The target is a surface antigen domain-containing protein from Pseudomonadota.

Target sequence: MAIAIGGLFGAIAGNQIGQQLDEADRAMAGHSLQQSLETSPVGTASGWTNPDSGNSGQTVPTRTFATSNGTPCREFTTTVNVGGQSQEAYGTACRQADGSWKITN

Starting minibinder sequence: ETAFERMVKNASSEKMRKTAKRLIALAKKKGLDMEKLESELAKIYKSSIASYPKAGGLAIDYLEVLIEQQLQ

Structure prediction before any mutation:
Amino acid sequence: MAIAIGGLFGAIAGNQIGQQLDEADRAMAGHSLQQSLETSPVGTASGWTNPDSGNSGQTVPTRTFATSNGTPCREFTTTVNVGGQSQEAYGTACRQADGSWKITN
Amino acid sequence: ETAFERMVKNASSEKMRKTAKRLIALAKKKGLDMEKLESELAKIYKSSIASYPKAGGLAIDYLEVLIEQQLQ
């Protein structure tokens, strides 16, 4: 699955805390983000846990809106827990025709 | 099956199901363009990722947005 989850996880992965995420963590986080945006109501957290690394995260959609063409978009927060520390990030994503979510920050 | 029926069926909790039904009833009561609402809502189901059949949070929130746009 090709997921357009660009700048948000790039920004998290680029800081000192985010650099502790391994490839499996990032894959789980990406799938969890896509699932959260597609399925969770605003205000409901859903997340991921990697038992091999001990890392985890969650996403909460915070607002839903539509573009002028009717494209669904959602604002969200994502929290990543790594090395006993948490990092929070904010993002916006819009739903593409194939059902995937592209981060548009 | 209409997108409204699918949204209600796919609601993952009774609270979500009640919300879905309330929004549909509100749209009918306000005399909104139900055919257009259904058409826009149906786009979510056109290419939905199949692994999430019980989740309707996006659909419900999106219908609320569409209703607000028509009431505007």

Every structure and binding outcome described here was predicted by computation, and none was measured.

The first mutant, V65S in the binder's fourth helix, sent computed binding sharply down, and the starting design remained the incumbent. V65 had rested against the target's T64 and F65, whereas the serine version could not be placed reliably. A small polar side chain was probably a poor substitute for valine's hydrophobic cover on that strand.

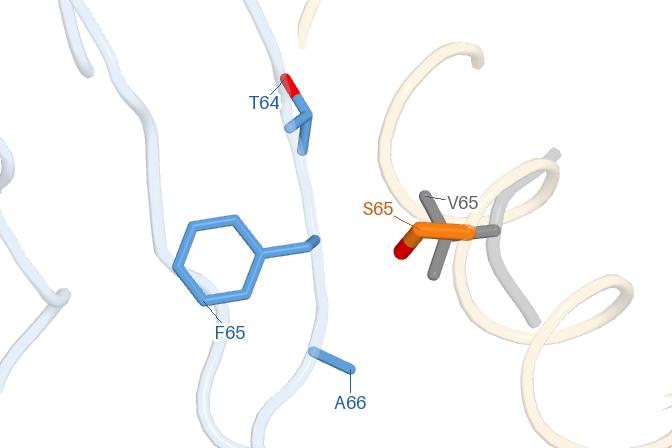
V65S beside the target's T64, F65 and A66, with the old side chain gray, the new one orange and target residues blue. Dashes in these pictures mark polar contacts in a single prediction; only those that persist from model to model count as bonds in the text.

S47G, in the third helix, left computed binding about level and was not kept. The serine had hydrogen-bonded to the backbone of the target's A97 and leaned on D98, while glycine only grazed that loop. Those contacts apparently contributed little.

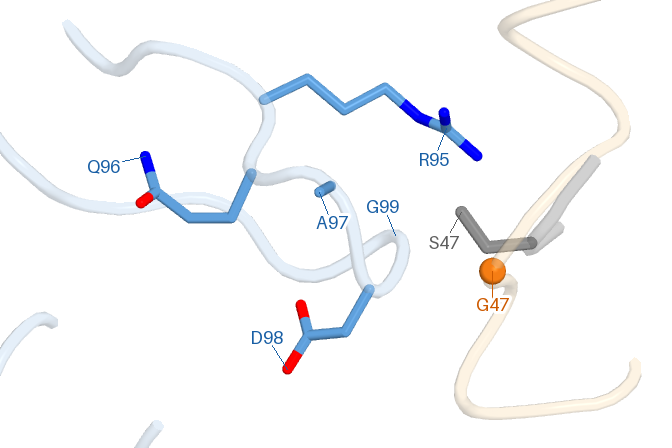
S47G with target residues R95 through G99.

With K43R, also in the third helix, computed binding went up, giving a new incumbent. Lysine had only brushed the target's R95. Arginine lay against the target's G70 and P72, hydrogen-bonded to the backbone of N69 and G70, and used its own backbone to bond with R95. Its guanidinium group plausibly suited the exposed carbonyls of that turn. The binder's I44 and Y52 also picked up contacts with the target's P72 and Q34, respectively.

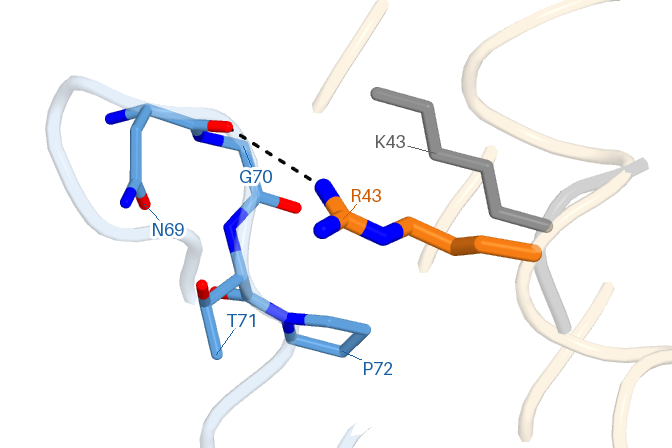
K43R with the target's N69, G70, T71 and P72.

The loop mutation I49D brought computed binding down and was discarded. Isoleucine had lain across the target's G99 and S100, but aspartate scarcely reached D98. Losing nonpolar cover and putting one acid near another could both have hurt. The binder's I44 also left the target's P72, and binder Y52 left target E38.

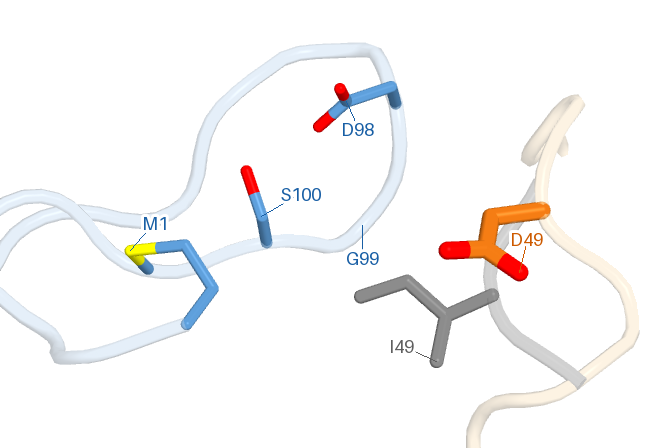
I49D with the target's M1, D98, G99 and S100.

Computed binding fell steeply for I44F, in the third helix, so the incumbent stayed. I44 had touched the target's P72 while its backbone hydrogen-bonded to R95. With phenylalanine, no trustworthy complex emerged, perhaps because this spot was particular about shape and could not seat a ring.

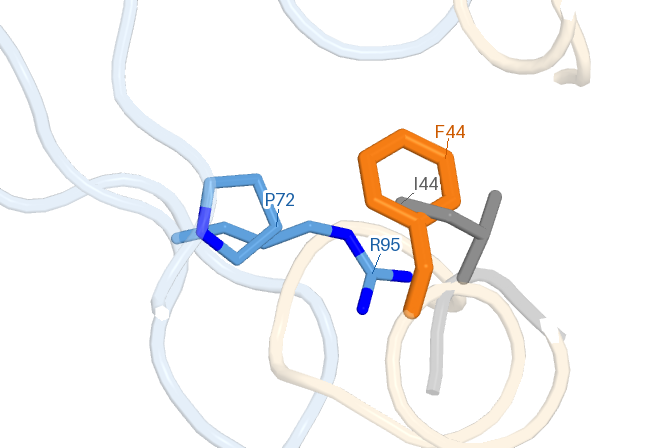
I44F laid onto the earlier design's pose, with the target's P72 and R95.

A55R, in the loop before the fourth helix, made no real difference to computed binding and was set aside. Alanine had sat against the target's T39. Arginine found no lasting partner, even with the target's acidic E38 nearby, which suggested a tolerant position.

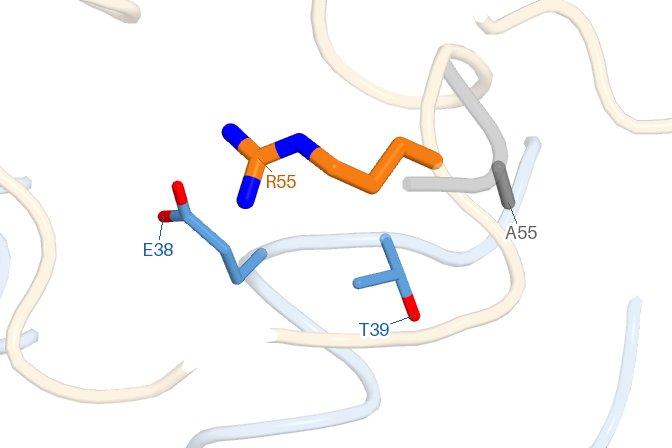
A55R with the target's E38 and T39.

For Y62F, in the fourth helix, computed binding dropped, and tyrosine was retained. The ring still met the target's P72, but removing the hydroxyl removed the hydrogen bond to the backbone of G70. The binder's R43 and I44 also came away from that proline, so the hydroxyl may have helped position this edge of the interface.

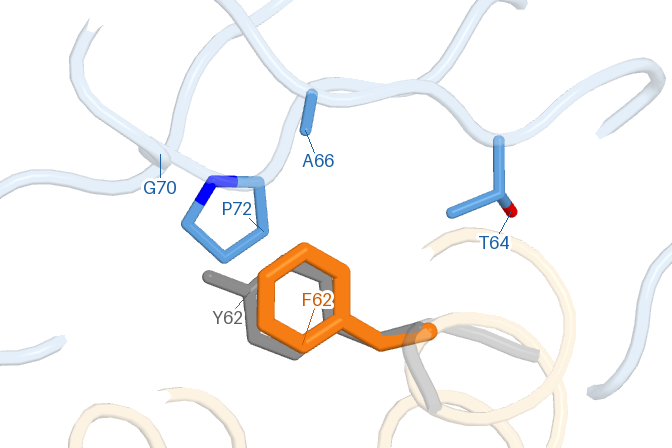
Y62F with the target's T64, A66, G70 and P72.

D61E, in the same helix, lowered computed binding and was not adopted. Glutamate kept aspartate's salt bridge to the target's R74 and hydrogen bond to the V42 backbone, and even added a bond to T64 and contact with P41. However, the binder's R43 and I44 lost the target's P72, and binder L58 lost target R74. The extra methylene seemed to buy local contacts at the expense of the surrounding fit.

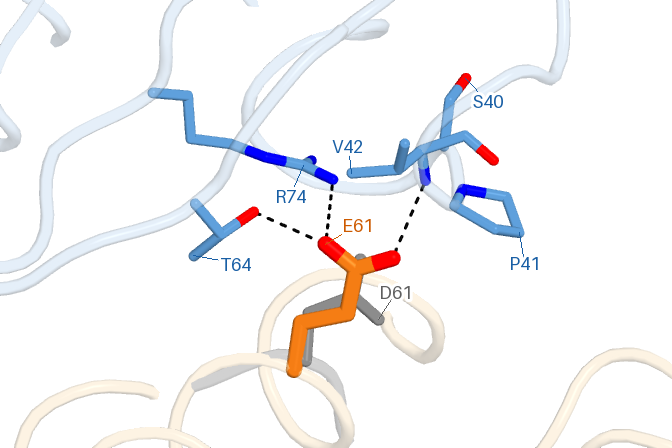
D61E with the target's S40, P41, V42, T64 and R74.

The loop mutant P53F took computed binding down, leaving the incumbent in place. Proline had touched the target's Q35, and phenylalanine spread further along that helix to E38 and T39. Meanwhile the binder's R43 and I44 slipped off the target's P72, and R43 lost its backbone bond to R95. A bulkier residue, or a loop without proline's stiffness, may have shifted the binder.

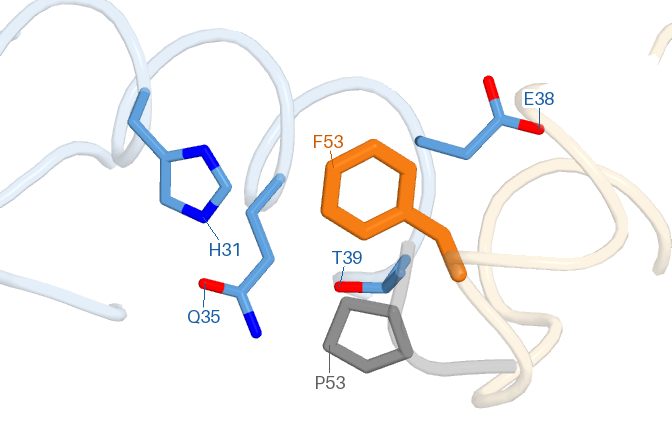
P53F with the old binder laid onto the new pose, showing the target's H31, Q35, E38 and T39.

L58F, in the fourth helix, raised computed binding and joined K43R in the incumbent. Leucine had contacted the target's E38, R74 and W101. Phenylalanine kept these and reached T64, P72 and R95, probably filling the hollow better with a flat ring suited to tryptophan and arginine neighbors. The binder's I44 settled against the target's R95, while binder S47 and S48 gained hydrogen bonds to target R95 and E38, respectively. The binder's R43, though, gave up its bonds to the target's N69 and G70 and its contact with P72.

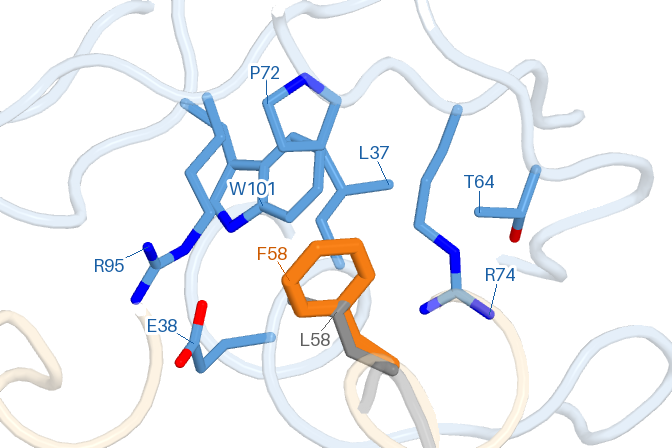
L58F among the target's L37, E38, T64, P72, R74, R95 and W101.

F58W drove computed binding far down, and phenylalanine stayed. Tryptophan kept most of the same target neighbors and hydrogen-bonded to E38, but lost T64. The binder's D61 and Y62 gained hydrogen bonds, yet binder I44, S48 and V65 lost their holds on target R95, E38 and T64, respectively. The larger ring likely overfilled the hollow, although these contact changes only partly explained so large a fall.

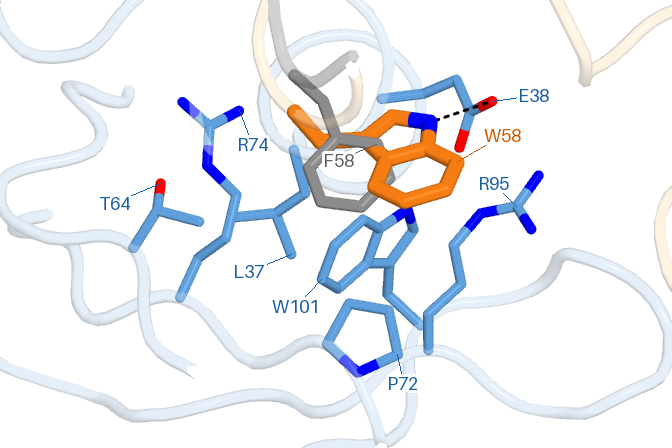
F58W among the target's L37, E38, T64, P72, R74, R95 and W101.

Computed binding declined with I44L, which was dropped. Leucine preserved both the backbone hydrogen bond and the packing with the target's R95. The binder's S48 lost its bond to target E38, while binder I49 and Y62 made contacts with target G99 and G70. These trades gave no clear explanation, but together with I44F the result suggested a preference for isoleucine's beta-branched shape.

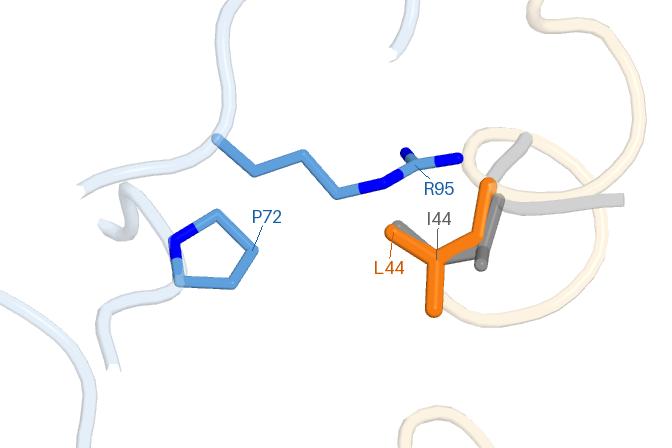
I44L with the target's P72 and R95.

The reversion R43K barely moved computed binding, and arginine was carried on. By now it only skimmed the target's G70, and lysine made no persistent contact. Arginine's earlier advantage had apparently faded once L58F rearranged this edge.

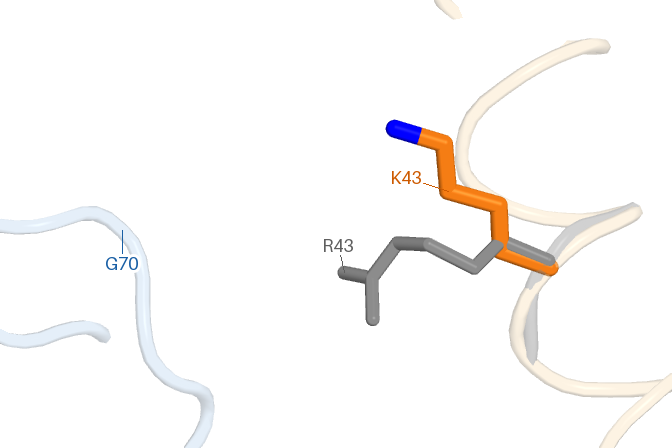
R43K with the target's G70.

G56S, in the loop before the fourth helix, moved computed binding up and entered the incumbent. Glycine and serine both made only glancing contact with the target's T39, and the only new feature was the binder's R43 approaching the like-charged target R95. The contacts did not explain the gain, though serine might have steadied the loop.

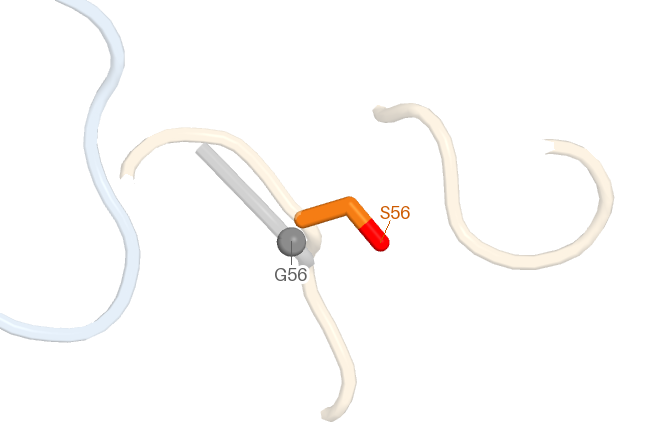
G56S, with no target residue close enough to be drawn.

With D61T, computed binding plunged, and aspartate was kept. D61 had paired with the target's R74, hydrogen-bonded to the V42 backbone and nestled against V42 and T64. The threonine mutant yielded no dependable pose. Since neutral threonine could not form the salt bridge and glutamate had also fallen short, both charge and length appeared to matter.

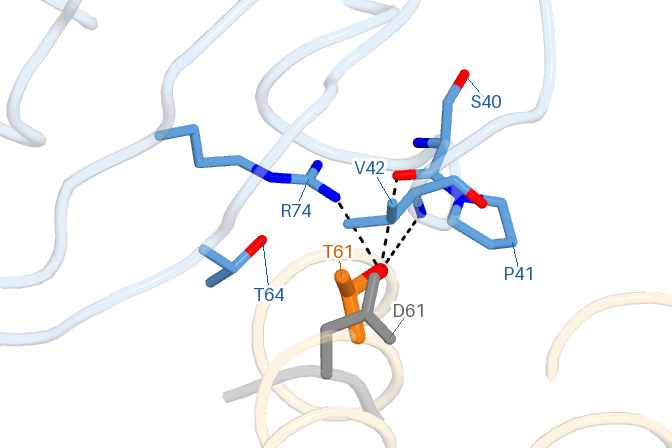
D61T with the target's S40, P41, V42, T64 and R74.

F58R cut computed binding drastically and was rejected. Phenylalanine had filled the hollow lined by the target's E38, T64, P72, R74, R95 and W101, and without it the prediction settled on no credible arrangement. Burying a positive charge beside the target's R74 and R95 probably cost more than E38 could repay.

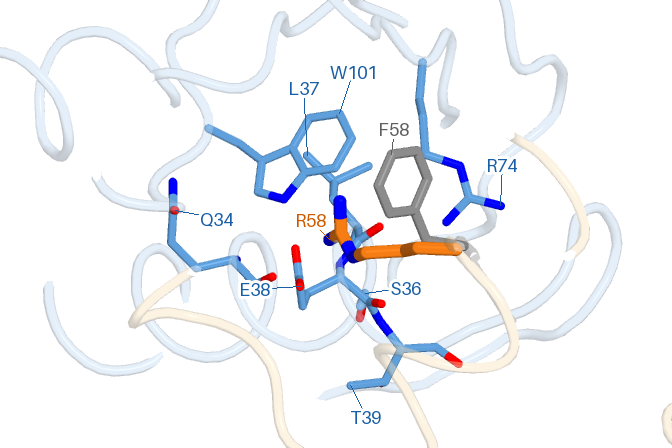
F58R laid onto the earlier design's pose, with the target's L37, E38, T39, R74 and W101 among the residues drawn.

The best design overall carried K43R, G56S and L58F. Its computed binding was far above that of the start, and its interface was predicted with confidence.

Final sequence: ETAFERMVKNASSEKMRKTAKRLIALAKKKGLDMEKLESELARIYKSSIASYPKASGFAIDYLEVLIEQQLQ

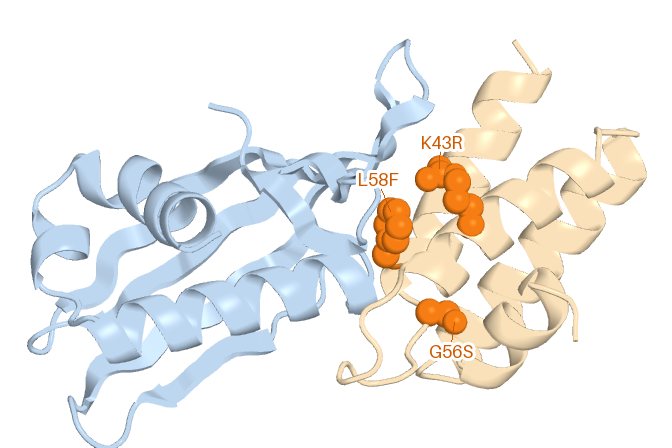
The whole final complex, with the target pale blue, the binder pale orange and the side chains that differ from the start as orange spheres.

The predictions favored a binder anchored by its fourth helix. Position 58 wanted phenylalanine in the hollow by the target's R74, R95 and W101, where leucine did less well and tryptophan or arginine far worse. Position 61 wanted aspartate's short acidic side chain, bridging the target's R74 and V42 backbone, and position 65 a nonpolar valine against the target's T64 and F65. Tyrosine was preferred at 62, over the target's P72, although its bond to G70 was absent from the final model.

Around that core, the predictions favored isoleucine at binder positions 44 and 49, proline at 53 and serine at 56. The binder's Y52 and the G57 backbone held the target's helix ending at T39, but were never varied. Positions 47 and 55 tolerated the changes tried, and 43 took either basic residue once F58 was present. The things to avoid were small polar or positive residues at the hydrophobic anchors, an acid near the target's D98, and larger side chains that gained local contacts while unseating their neighbors.